The target was a TfoX N-terminal domain-containing protein from Flavobacteriaceae, possibly a single domain of it: MKVTEGFLAYVLDQLAQWEGVYTQKMFGGVGLFYEGLMFGLVYNDSVALKVDLSNQSKYIAAGEAPITVFKTNTPLPSYYTVPGSVFENASDFVSWAKESYQIQVQKL

The starting binder was an antibody Fv, numbered sequentially along each chain: VH: EVQLVQSGAEVKKPGASVKVSCKASGYTIIGPAYHWVRQAPGQGLEWIGGILSSLEKPIYRRKFQGRVTMTADTSTSTVYMELSSLRSEDTAVYYCARVHPFHLDYWGQGTLVTVSS VL: DVQVTQSPSSLSASVGDRVTITCRSSQSIDDPFDQYGLSWYLHKPGKAPQLLIYEVSNRASGVPDRFSGSGSGTDFTLTISSLQPEDFATYYCMQNHRLRITFGQGTKVEIK

Modelled complex:
Amino acid sequence: MKVTEGFLAYVLDQLAQWEGVYTQKMFGGVGLFYEGLMFGLVYNDSVALKVDLSNQSKYIAAGEAPITVFKTNTPLPSYYTVPGSVFENASDFVSWAKESYQIQVQKL
Amino acid sequence: EVQLVQSGAEVKKPGASVKVSCKASGYTIIGPAYHWVRQAPGQGLEWIGGILSSLEKPIYRRKFQGRVTMTADTSTSTVYMELSSLRSEDTAVYYCARVHPFHLDYWGQGTLVTVSS
Amino acid sequence: DVQVTQSPSSLSASVGDRVTITCRSSQSIDDPFDQYGLSWYLHKPGKAPQLLIYEVSNRASGVPDRFSGSGSGTDFTLTISSLQPEDFATYYCMQNHRLRITFGQGTKVEIK
């Protein structure tokens, strides 16, 4: 498992105010879901959220980049790692996570 | 331990509407999305649409756009599908199902809707 | 819209036979995780459909080892390694792409 139980528990604690978030184990990592849409993922004890042109600039400005996954270290161009300052502030993290969820909703 | 319980069978005339309910028990409907699938006699499974219950945002198969309305009531953990302008080919068993994360893991028992003159 | 073509439409087989059902998806390329929306269902008259395989190859809880799923890209397969009497049913593949669902037309497996 490329995700420790302690790290996953912390991620879920940071999302706890957003009732209804659930997870699914996926090829070495954990997908983060709300209402059937994947808005983020956890891999190698790192958390990433869905990004498009609407929210990308703040991730780049914070020095974040696409998360790399799988044994080939393949970057996922639309999932960026979350800045530590955002992740450690539950209200901010939930706000950014809901934004990522809305990106997926708008593609419906 | 999600259980989906649907309303009972309906008999309708052409041109009428039907509204089928699907109540989730043992858990709230927040988080997963809910879909409606039907099977007419002698036919395969046909997706009708689904709903993001927290946003009350439906997603309809194009074939049903304009005739179907899907709603959710999170306070009662119930989702609804209403199909209007019924025709005989709408005779089918209608299922609600939960998607989690990408597959339909829990299904309602089905609701037979019969459209006959 | 993702199109899903399932083959064959029906087949006759004997208990103990190896059965292979194929499913071709027209494709989804927006997100590398979209391929995980492929699942397989068993459906018997008078019952709700039953999930067999999710995310291409994972058996659902309680599904016997004789059922397996495989595939990638656009081509996916359900295999029943040794058909049993309770396996005579209609089988469906399903693609979920961003909550839009497409079922294959079904494969009816009948006893010879």
């Amino acid at each position: 498992m490329k995700v420790t139980e302690g790290f996953l528990a912390y991620v879920l604690d940071q999302l706890a105010q957003w009732e209804g978030v659930y997870t699914q184990k996926m090829f070495g990592g954990v997908g983060l879901f709300y209402e059937g849409l994947m808005f983020g993922l956890v891999y190698n004890d790192s958390v990433a959220l869905k990004v498009d042109l609407s929210n990308q600039s703040k991730y780049i400005a914070a020095g974040e980049a696409p998360i790399t996954v799988f044994k080939t270290n393949t970057p996922l161009p639309s999932y960026y790692t979350v800045p530590g300052s955002v992740f450690e502030n539950a209200s901010d993290f939930v706000s950014w996570a809901k934004e990522s969820y809305q990106i997926q909703v708008q593609k419906l | 331990e999600v259980q989906l319980v649907q309303s009972g069978a309906e008999v309708k005339k052409p041109g009428a509407s039907v509204k089928v309910s699907c109540k989730a028990s043992g858990y709230t409907i927040i988080g997963p999305a809910y879909h409606w699938v039907r099977q007419a006699p002698g036919q395969g499974l046909e997706w009708i649409g689904g709903i993001l219950s927290s946003l009350e945002k439906p997603i309809y198969r194009r074939k049903f756009q304009g005739r179907v309305t899907m709603t959710a009531d999170t306070s009662t953990s119930t989702v609804y599908m209403e199909l209007s302008s019924l025709r005989s080919e709408d005779t089918a068993v209608y299922y609600c199902a939960r998607v989690h994360p990408f597959h339909l893991d829990y299904w309602g028992q089905g609701t037979l809707v019969t459209v006959s003159s | 819209d993702v199109q899903v073509t399932q083959s064959p439409s029906s087949l006759s087989a004997s208990v103990g036979d190896r059965v292979t059902i194929t499913c071709r998806s027209s494709q989804s390329i927006d997100d590398p995780f979209d391929q995980y929306g492929l699942s397989w269902y068993l459906h018997k008259p008078g019952k709700a459909p039953q999930l067999l395989i999710y995310e291409v190859s994972n058996r659902a809880s309680g599904v016997p080892d004789r059922f397996s799923g495989s595939g990638s890209g656009t081509d996916f397969t359900l295999t029943i390694s040794s058909l049993q009497p309770e396996d005579f049913a209609t089988y469906y593949c399903m693609q979920n792409h961003r909550l839009r669902i497409t079922f294959g037309q079904g494969t009816k497996v009948e006893i010879k």

Let's begin with the site. The heavy chain gathered around Glu35, in a target loop, and reached across to strand residues including Tyr22, Gln24 and Phe33. The light chain covered a hydrophobic target patch around Met38 and Leu41, and both chains met the target's C-terminal end.

Each variant was compared with the parent, meaning the best design up to that point. Every structure, and every gain, loss or tie, was a computational estimate rather than a measurement.

## Variant 1: heavy-chain 101, light-chain 99

We start with histidine in place of heavy-chain Pro101, which lay against target Gln24 and Phe33, and phenylalanine in place of light-chain Leu99, which touched target Gly36, Leu37 and Leu108. Judged against the parent, the variant's predicted hold was looser. It had no reliable pose. The larger rings may have crowded the interface, but neither could be blamed individually.

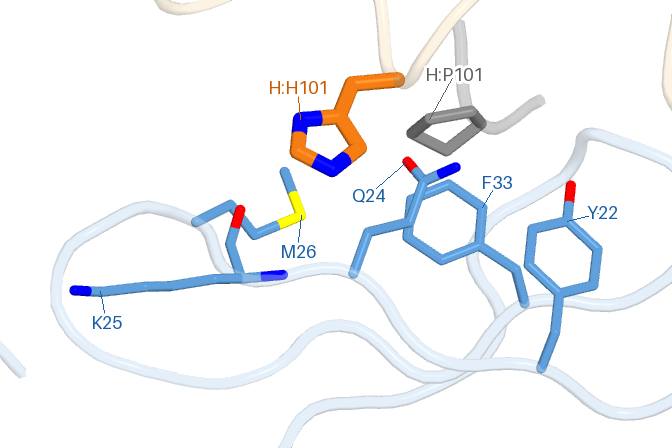
Histidine (orange) in place of heavy-chain Pro101 (gray), with target residues including Gln24 and Phe33 (blue). In every panel, a dashed line is a polar contact in that particular model; the text follows the consensus of the predictions, so the two can differ.

## Variant 2: heavy-chain 53

Next came proline in place of heavy-chain Ser53, in CDR-H2, whose backbone hydrogen-bonded to target Glu35. With this edit, predicted binding improved greatly over the parent. Proline gave up that bond and rested against Glu35 instead. Its ring restricts the backbone, so it may have held the loop in a shape suited to the site. This variant became the parent.

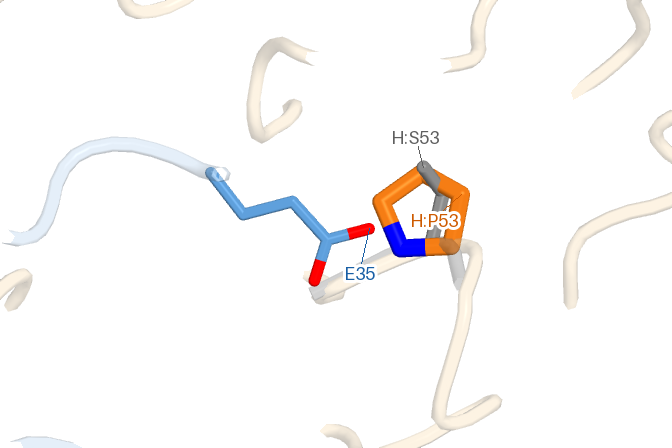
Proline in place of heavy-chain Ser53, beside target Glu35.

## Variant 3: heavy-chain 53, light-chain 99

This variant had threonine in place of heavy-chain Pro53, which touched target Glu35, and isoleucine in place of light-chain Leu99, the CDR-L3 contact with target Gly36, Leu37 and Leu108. Relative to the parent, the pair made the predicted interaction far weaker. Threonine hydrogen-bonded to Glu35 through backbone and side chain, and isoleucine kept leucine's partners, but heavy-chain Leu52 lost target Leu108. The added bonds apparently could not offset changes in shape or rigidity.

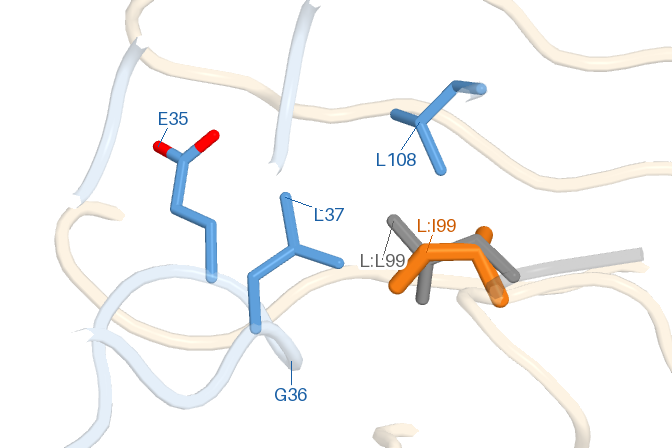
Isoleucine in place of light-chain Leu99, with target Gly36, Leu37 and Leu108.

## Variant 4: heavy-chain 52

Now consider histidine in place of heavy-chain Leu52, a CDR-H2 residue spanning target Glu35 and Leu108. Against the parent, the modelled hold was much looser. No dependable pose emerged, so we can only infer that a flat, polar ring fitted poorly where an aliphatic side chain had been.

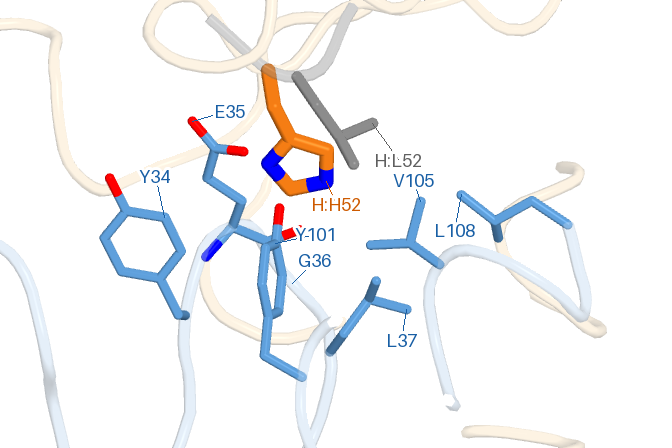
Histidine in place of heavy-chain Leu52, overlaid on the parent's pose near target Glu35, Val105 and Leu108.

## Variant 5: heavy-chain 53

Here the edit was tyrosine in place of heavy-chain Pro53, which sat against target Glu35. Predicted binding weakened relative to the parent. Tyrosine only grazed Glu35, heavy-chain Ala33 came away from that residue, and heavy-chain Ser54 lost its packing with target Tyr34. Light-chain Arg98 also approached the similarly charged target Lys50. The bulky ring probably disturbed the fit beyond its own position.

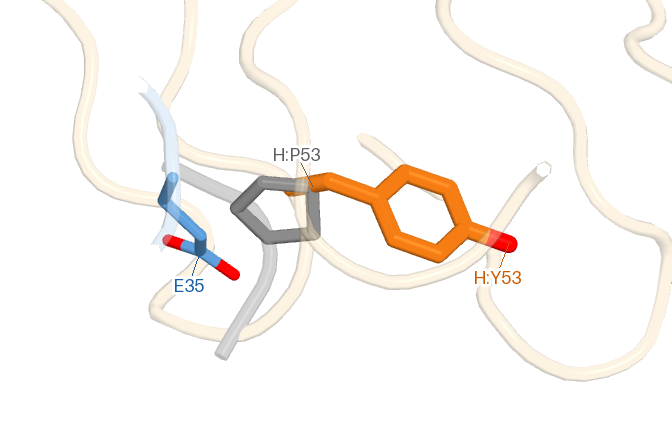
Tyrosine in place of heavy-chain Pro53, beside target Glu35.

## Variant 6: heavy-chain 53 and 101

Two heavy-chain edits came together: lysine in place of Pro53, which touched target Glu35, and tyrosine in place of Pro101, which touched target Gln24 and Phe33. Relative to the parent, they made the computed interaction far weaker. The binder could not be placed with confidence. Lysine near glutamate might sound attractive, but any attraction was perhaps outweighed by added bulk and lost rigidity in the two loops.

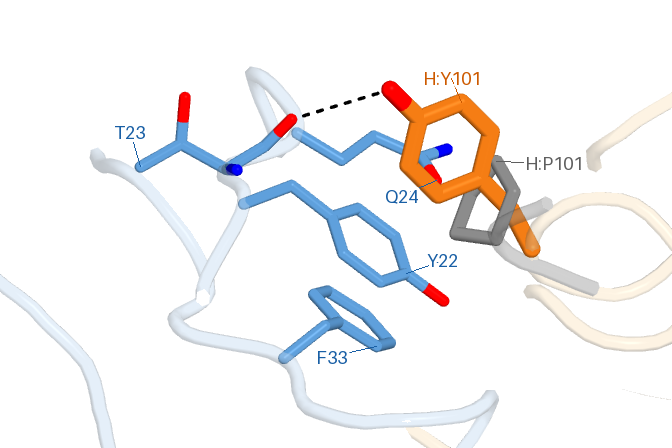
Tyrosine in place of heavy-chain Pro101, with target Tyr22, Gln24 and Phe33.

## Variant 7: heavy-chain 30

Over in CDR-H1, the edit was glutamine in place of heavy-chain Ile30, which leaned on target Glu19. Judged against the parent, the predicted hold was looser. Glutamine found no lasting partner, although light-chain Pro32 gained contact with target Phe27. Glutamate has a nonpolar stem, and isoleucine may have covered it better than a flexible, polar side chain could.

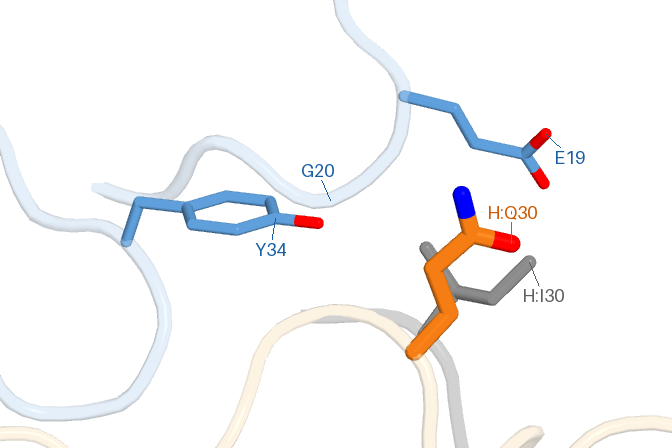
Glutamine in place of heavy-chain Ile30, with target Glu19, Gly20 and Tyr34.

## Variant 8: heavy-chain 33, light-chain 35

This variant put lysine in place of both heavy-chain Ala33, which nestled against target Glu35, and light-chain Gln35, which just brushed target Phe27. Predicted binding fell far below the parent's. Without a trustworthy pose, the cause stayed uncertain. One possibility is that a space suited to alanine could not take a long side chain, even one of complementary charge.

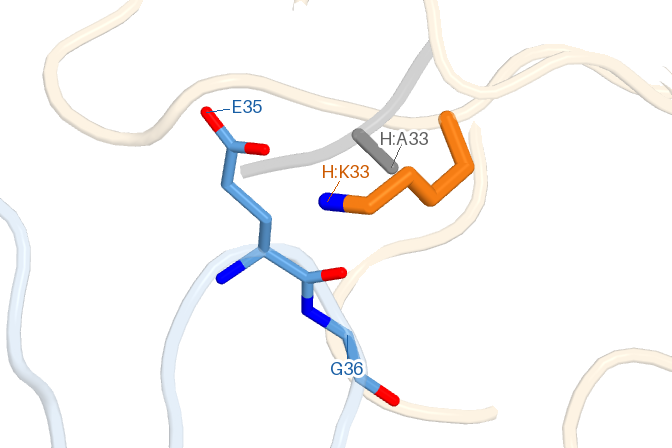
Lysine in place of heavy-chain Ala33, with target Glu35 and Gly36.

## Variant 9: heavy-chain 53

Threonine in place of heavy-chain Pro53, the neighbour of target Glu35, now appeared alone. Relative to the parent, it made the predicted interaction weaker. Threonine again hydrogen-bonded to Glu35, yet like serine and tyrosine it trailed proline, suggesting that loop shape mattered more than those bonds. The loss was smaller than in variant 3, so the light-chain isoleucine there probably carried its own cost.

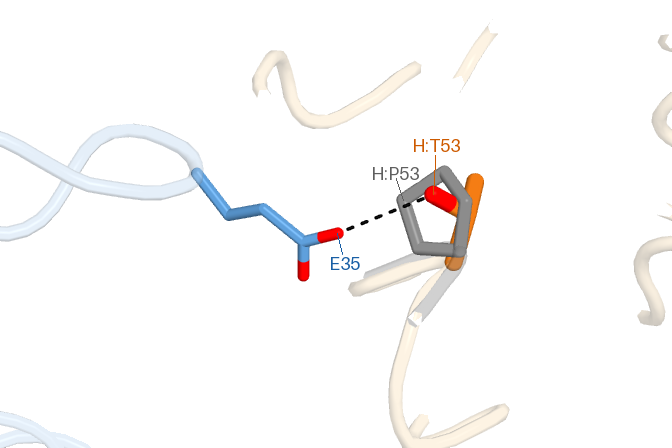
Threonine in place of heavy-chain Pro53, beside target Glu35.

## Variant 10: heavy-chain 55 and 101

Next we had isoleucine in place of heavy-chain Leu55, which met the target helix at Tyr101 and Val105, and glycine in place of heavy-chain Pro101, the CDR-H3 contact with target Gln24 and Phe33. Judged against the parent, the predicted hold was firmer.

Isoleucine kept only Val105, while the glycine backbone hydrogen-bonded to target Tyr22. Further hydrogen bonds joined heavy-chain Ser54 to target Tyr34 and light-chain Asp31 to target Tyr79, and heavy-chain Phe102 reached target Met38. Glycine's flexibility may have let CDR-H3 settle against the strand, but neither edit was tested alone. Both passed into the new parent, alongside heavy-chain Pro53.

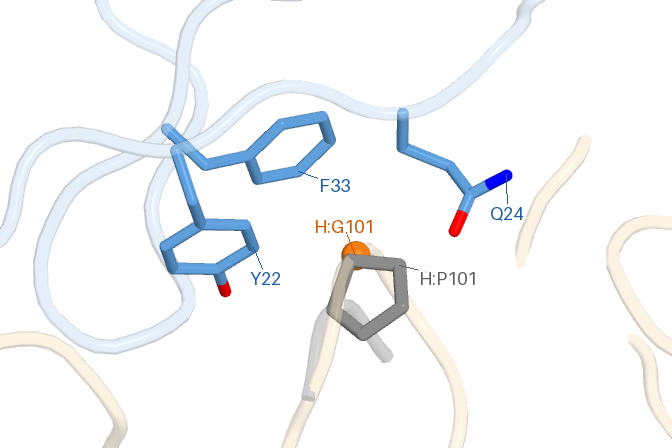
Glycine in place of heavy-chain Pro101, with target Tyr22, Gln24 and Phe33.

## Variant 11: heavy-chain 57

Further along CDR-H2 came valine in place of heavy-chain Lys57, which lay across target Val105 and Leu108. With this edit, predicted binding weakened sharply relative to the parent. No convincing pose was found. Lysine's long hydrocarbon stem can pack against nonpolar residues, and valine, although hydrophobic, may have lacked the reach.

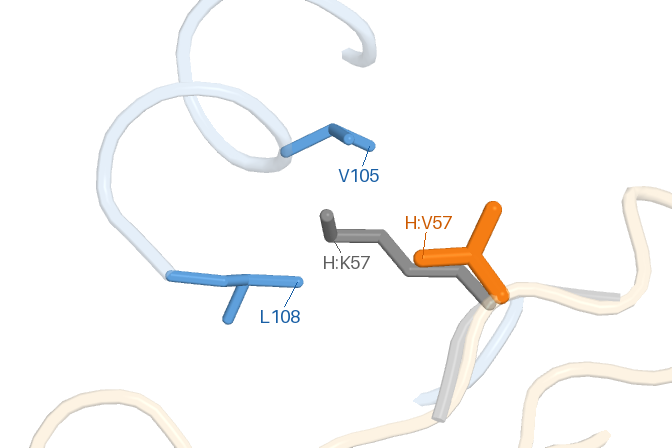
Valine in place of heavy-chain Lys57, overlaid on the parent's pose near target Val105 and Leu108.

## Variant 12: light-chain 36

In CDR-L1, the edit was phenylalanine in place of light-chain Tyr36, which touched target Met26 and Phe27. Relative to the parent, it made the predicted interaction neither stronger nor weaker. The ring kept Phe27 but lost Met26, and light-chain Asp31 lost its hydrogen bond to target Tyr79. The hydroxyl seemed dispensable, and the parent stayed as it was.

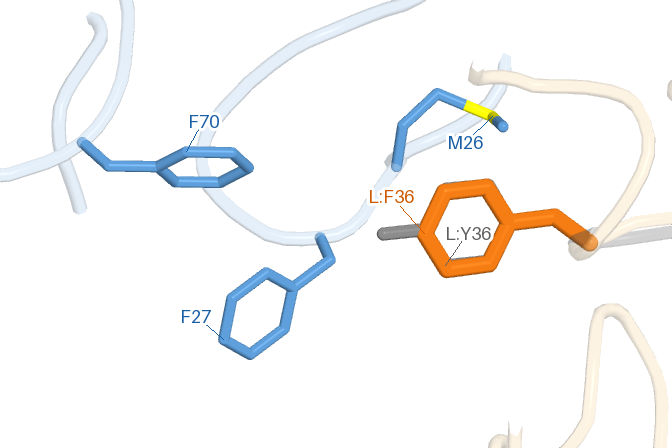
Phenylalanine in place of light-chain Tyr36, with target Met26, Phe27 and Phe70.

## Variant 13: heavy-chain 31, light-chain 99

This variant had lysine in place of heavy-chain Gly31, which hydrogen-bonded backbone to backbone with target Glu35, and asparagine in place of light-chain Leu99, which touched target Gly36, Leu37 and Leu108. Against the parent, its computed hold was far looser. Lysine met target Gly20, and asparagine bonded to the Glu35 backbone. However, glycine's bond was gone, heavy-chain Ala33 and Pro53 both left Glu35, and heavy-chain Ile30 left target Glu19. That pattern suggested a displaced CDR-H1, though either edit could have contributed.

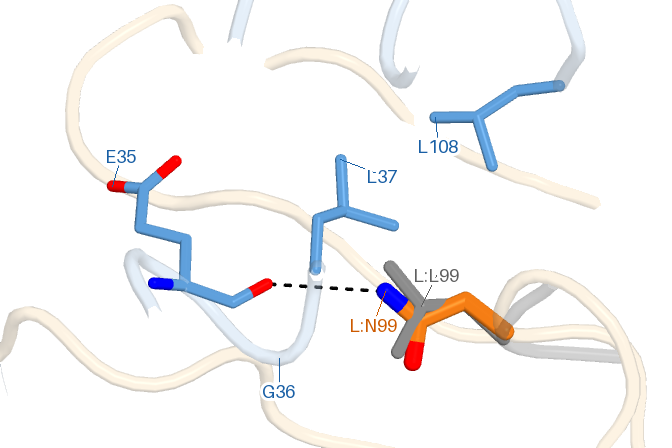
Asparagine in place of light-chain Leu99, with target Glu35, Gly36, Leu37 and Leu108.

## Variant 14: light-chain 99

What about glycine in place of light-chain Leu99, that same contact with target Gly36, Leu37 and Leu108? Predicted binding was essentially unchanged from the parent, and the edit was not kept.

Glycine made no consistent contact. Elsewhere, light-chain Pro32 met target Phe27, and light-chain Gln35 packed against target Met38 and bonded to its backbone. Meanwhile, heavy-chain Ser54 lost its bond to target Tyr34, heavy-chain Phe102 left Met38, and light-chain Asp31 lost its salt bridge with target Lys50. These gains and losses may have roughly cancelled.

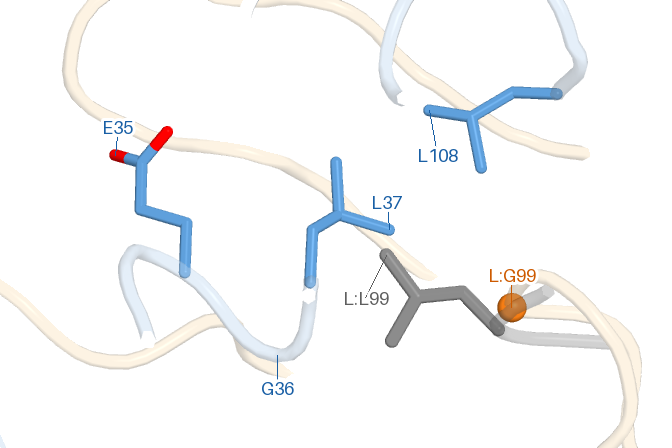
Glycine in place of light-chain Leu99, with target Gly36, Leu37 and Leu108.

## Variant 15: light-chain 54

The framework supplied the next edit, phenylalanine in place of light-chain Tyr54, which rested on target Gln24. Relative to the parent, it left the modelled interaction about as strong as before. Phenylalanine kept the contact, suggesting that the ring was sufficient. The parent retained its tyrosine.

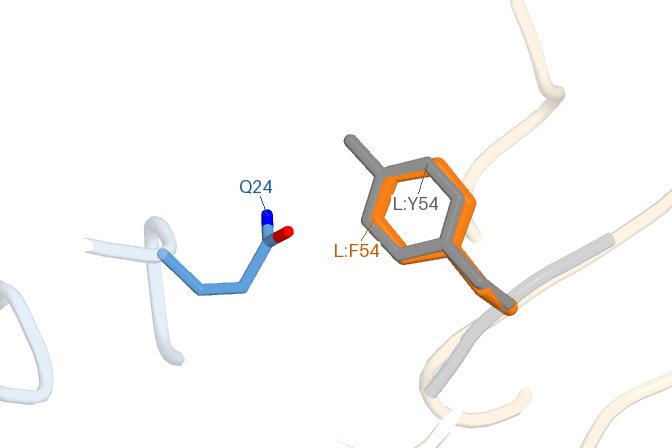
Phenylalanine in place of light-chain Tyr54, beside target Gln24.

## Variant 16: heavy-chain 103, light-chain 98

Here glycine stood in place of both heavy-chain His103 and light-chain Arg98. The histidine had only skimmed target Gln24, while the arginine had hydrogen-bonded to target Gln104 and lain against target Lys107 despite their like charges. Judged against the parent, the predicted hold was much looser. The pose was too uncertain to interpret. Losing arginine's helix contacts was a plausible cause, as was extra flexibility in either loop.

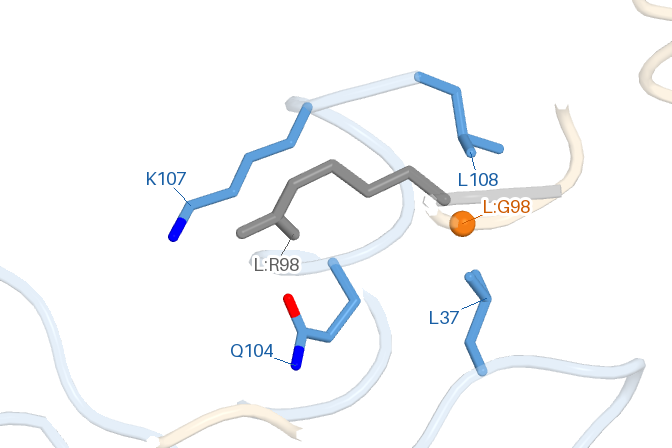
Glycine in place of light-chain Arg98, overlaid on the parent's pose near target Gln104 and Lys107.

## Variant 17: heavy-chain 32

Back in CDR-H1 came arginine in place of heavy-chain Pro32, which made only glancing contact with target Tyr22 and Glu35. With this edit, predicted binding improved greatly over the parent, and the arginine was kept.

It lay against Tyr22, and its long stem and flat, charged tip probably suited that aromatic ring. Removing proline may also have relaxed the loop. Light-chain Gln35 gained packing with target Met38 and a bond to its backbone. In exchange, heavy-chain Ser54 lost its bond to target Tyr34, heavy-chain Lys57 left target Val105, and heavy-chain Phe102 left target Met26.

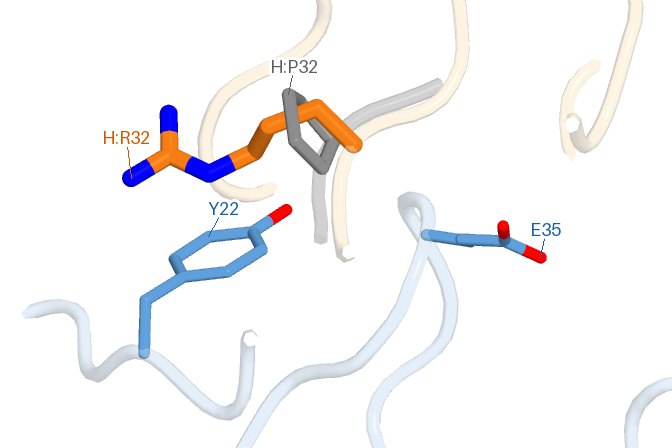
Arginine in place of heavy-chain Pro32, with target Tyr22 and Glu35.

## What the predictions favored

That variant was the best overall, with predicted binding far stronger than the start's: VH: EVQLVQSGAEVKKPGASVKVSCKASGYTIIGRAYHWVRQAPGQGLEWIGGILPSIEKPIYRRKFQGRVTMTADTSTSTVYMELSSLRSEDTAVYYCARVHGFHLDYWGQGTLVTVSS VL: DVQVTQSPSSLSASVGDRVTITCRSSQSIDDPFDQYGLSWYLHKPGKAPQLLIYEVSNRASGVPDRFSGSGSGTDFTLTISSLQPEDFATYYCMQNHRLRITFGQGTKVEIK

It carried four edits, all heavy-chain: arginine in place of Pro32, proline in place of Ser53, isoleucine in place of Leu55 and glycine in place of Pro101.

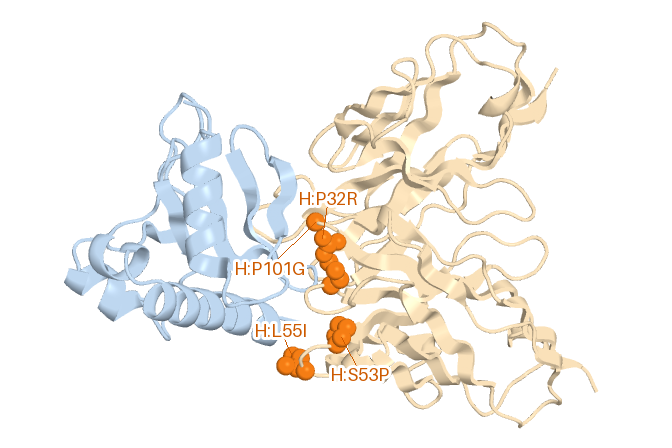
The final complex, with the target pale blue, the binder pale orange and side chains differing from the start as orange spheres.

So what did this target want? The predictions favored a close fit around target Glu35, supplied by small heavy-chain Gly31 and Ala33, aliphatic Leu52, rigid Pro53 and hydrogen-bonding Ser54. At target Tyr22, they favored a long arginine at heavy-chain 32. Heavy-chain Gly101 added a backbone bond there, though its benefit was seen only together with Ile55.

Around that centre, they favored nonpolar packing from heavy-chain Ile30 onto target Glu19, and the reach of heavy-chain Lys57 toward target Leu108. Light-chain Phe33 covered the hydrophobic patch and light-chain Arg98 bonded to the helix, although neither contribution was isolated. The light chain tolerated phenylalanine at 36 or 54, and glycine at 99.

The edits to avoid, on these predictions, were polar replacements for heavy-chain Ile30 or Leu52, a shorter side chain at heavy-chain 57, and trading heavy-chain Pro53 for bulk or hydrogen bonds. Paired edits also cautioned, less directly, against large rings at heavy-chain 101 and lysines crowded near target Glu35, where shape appeared to matter more than opposite charge.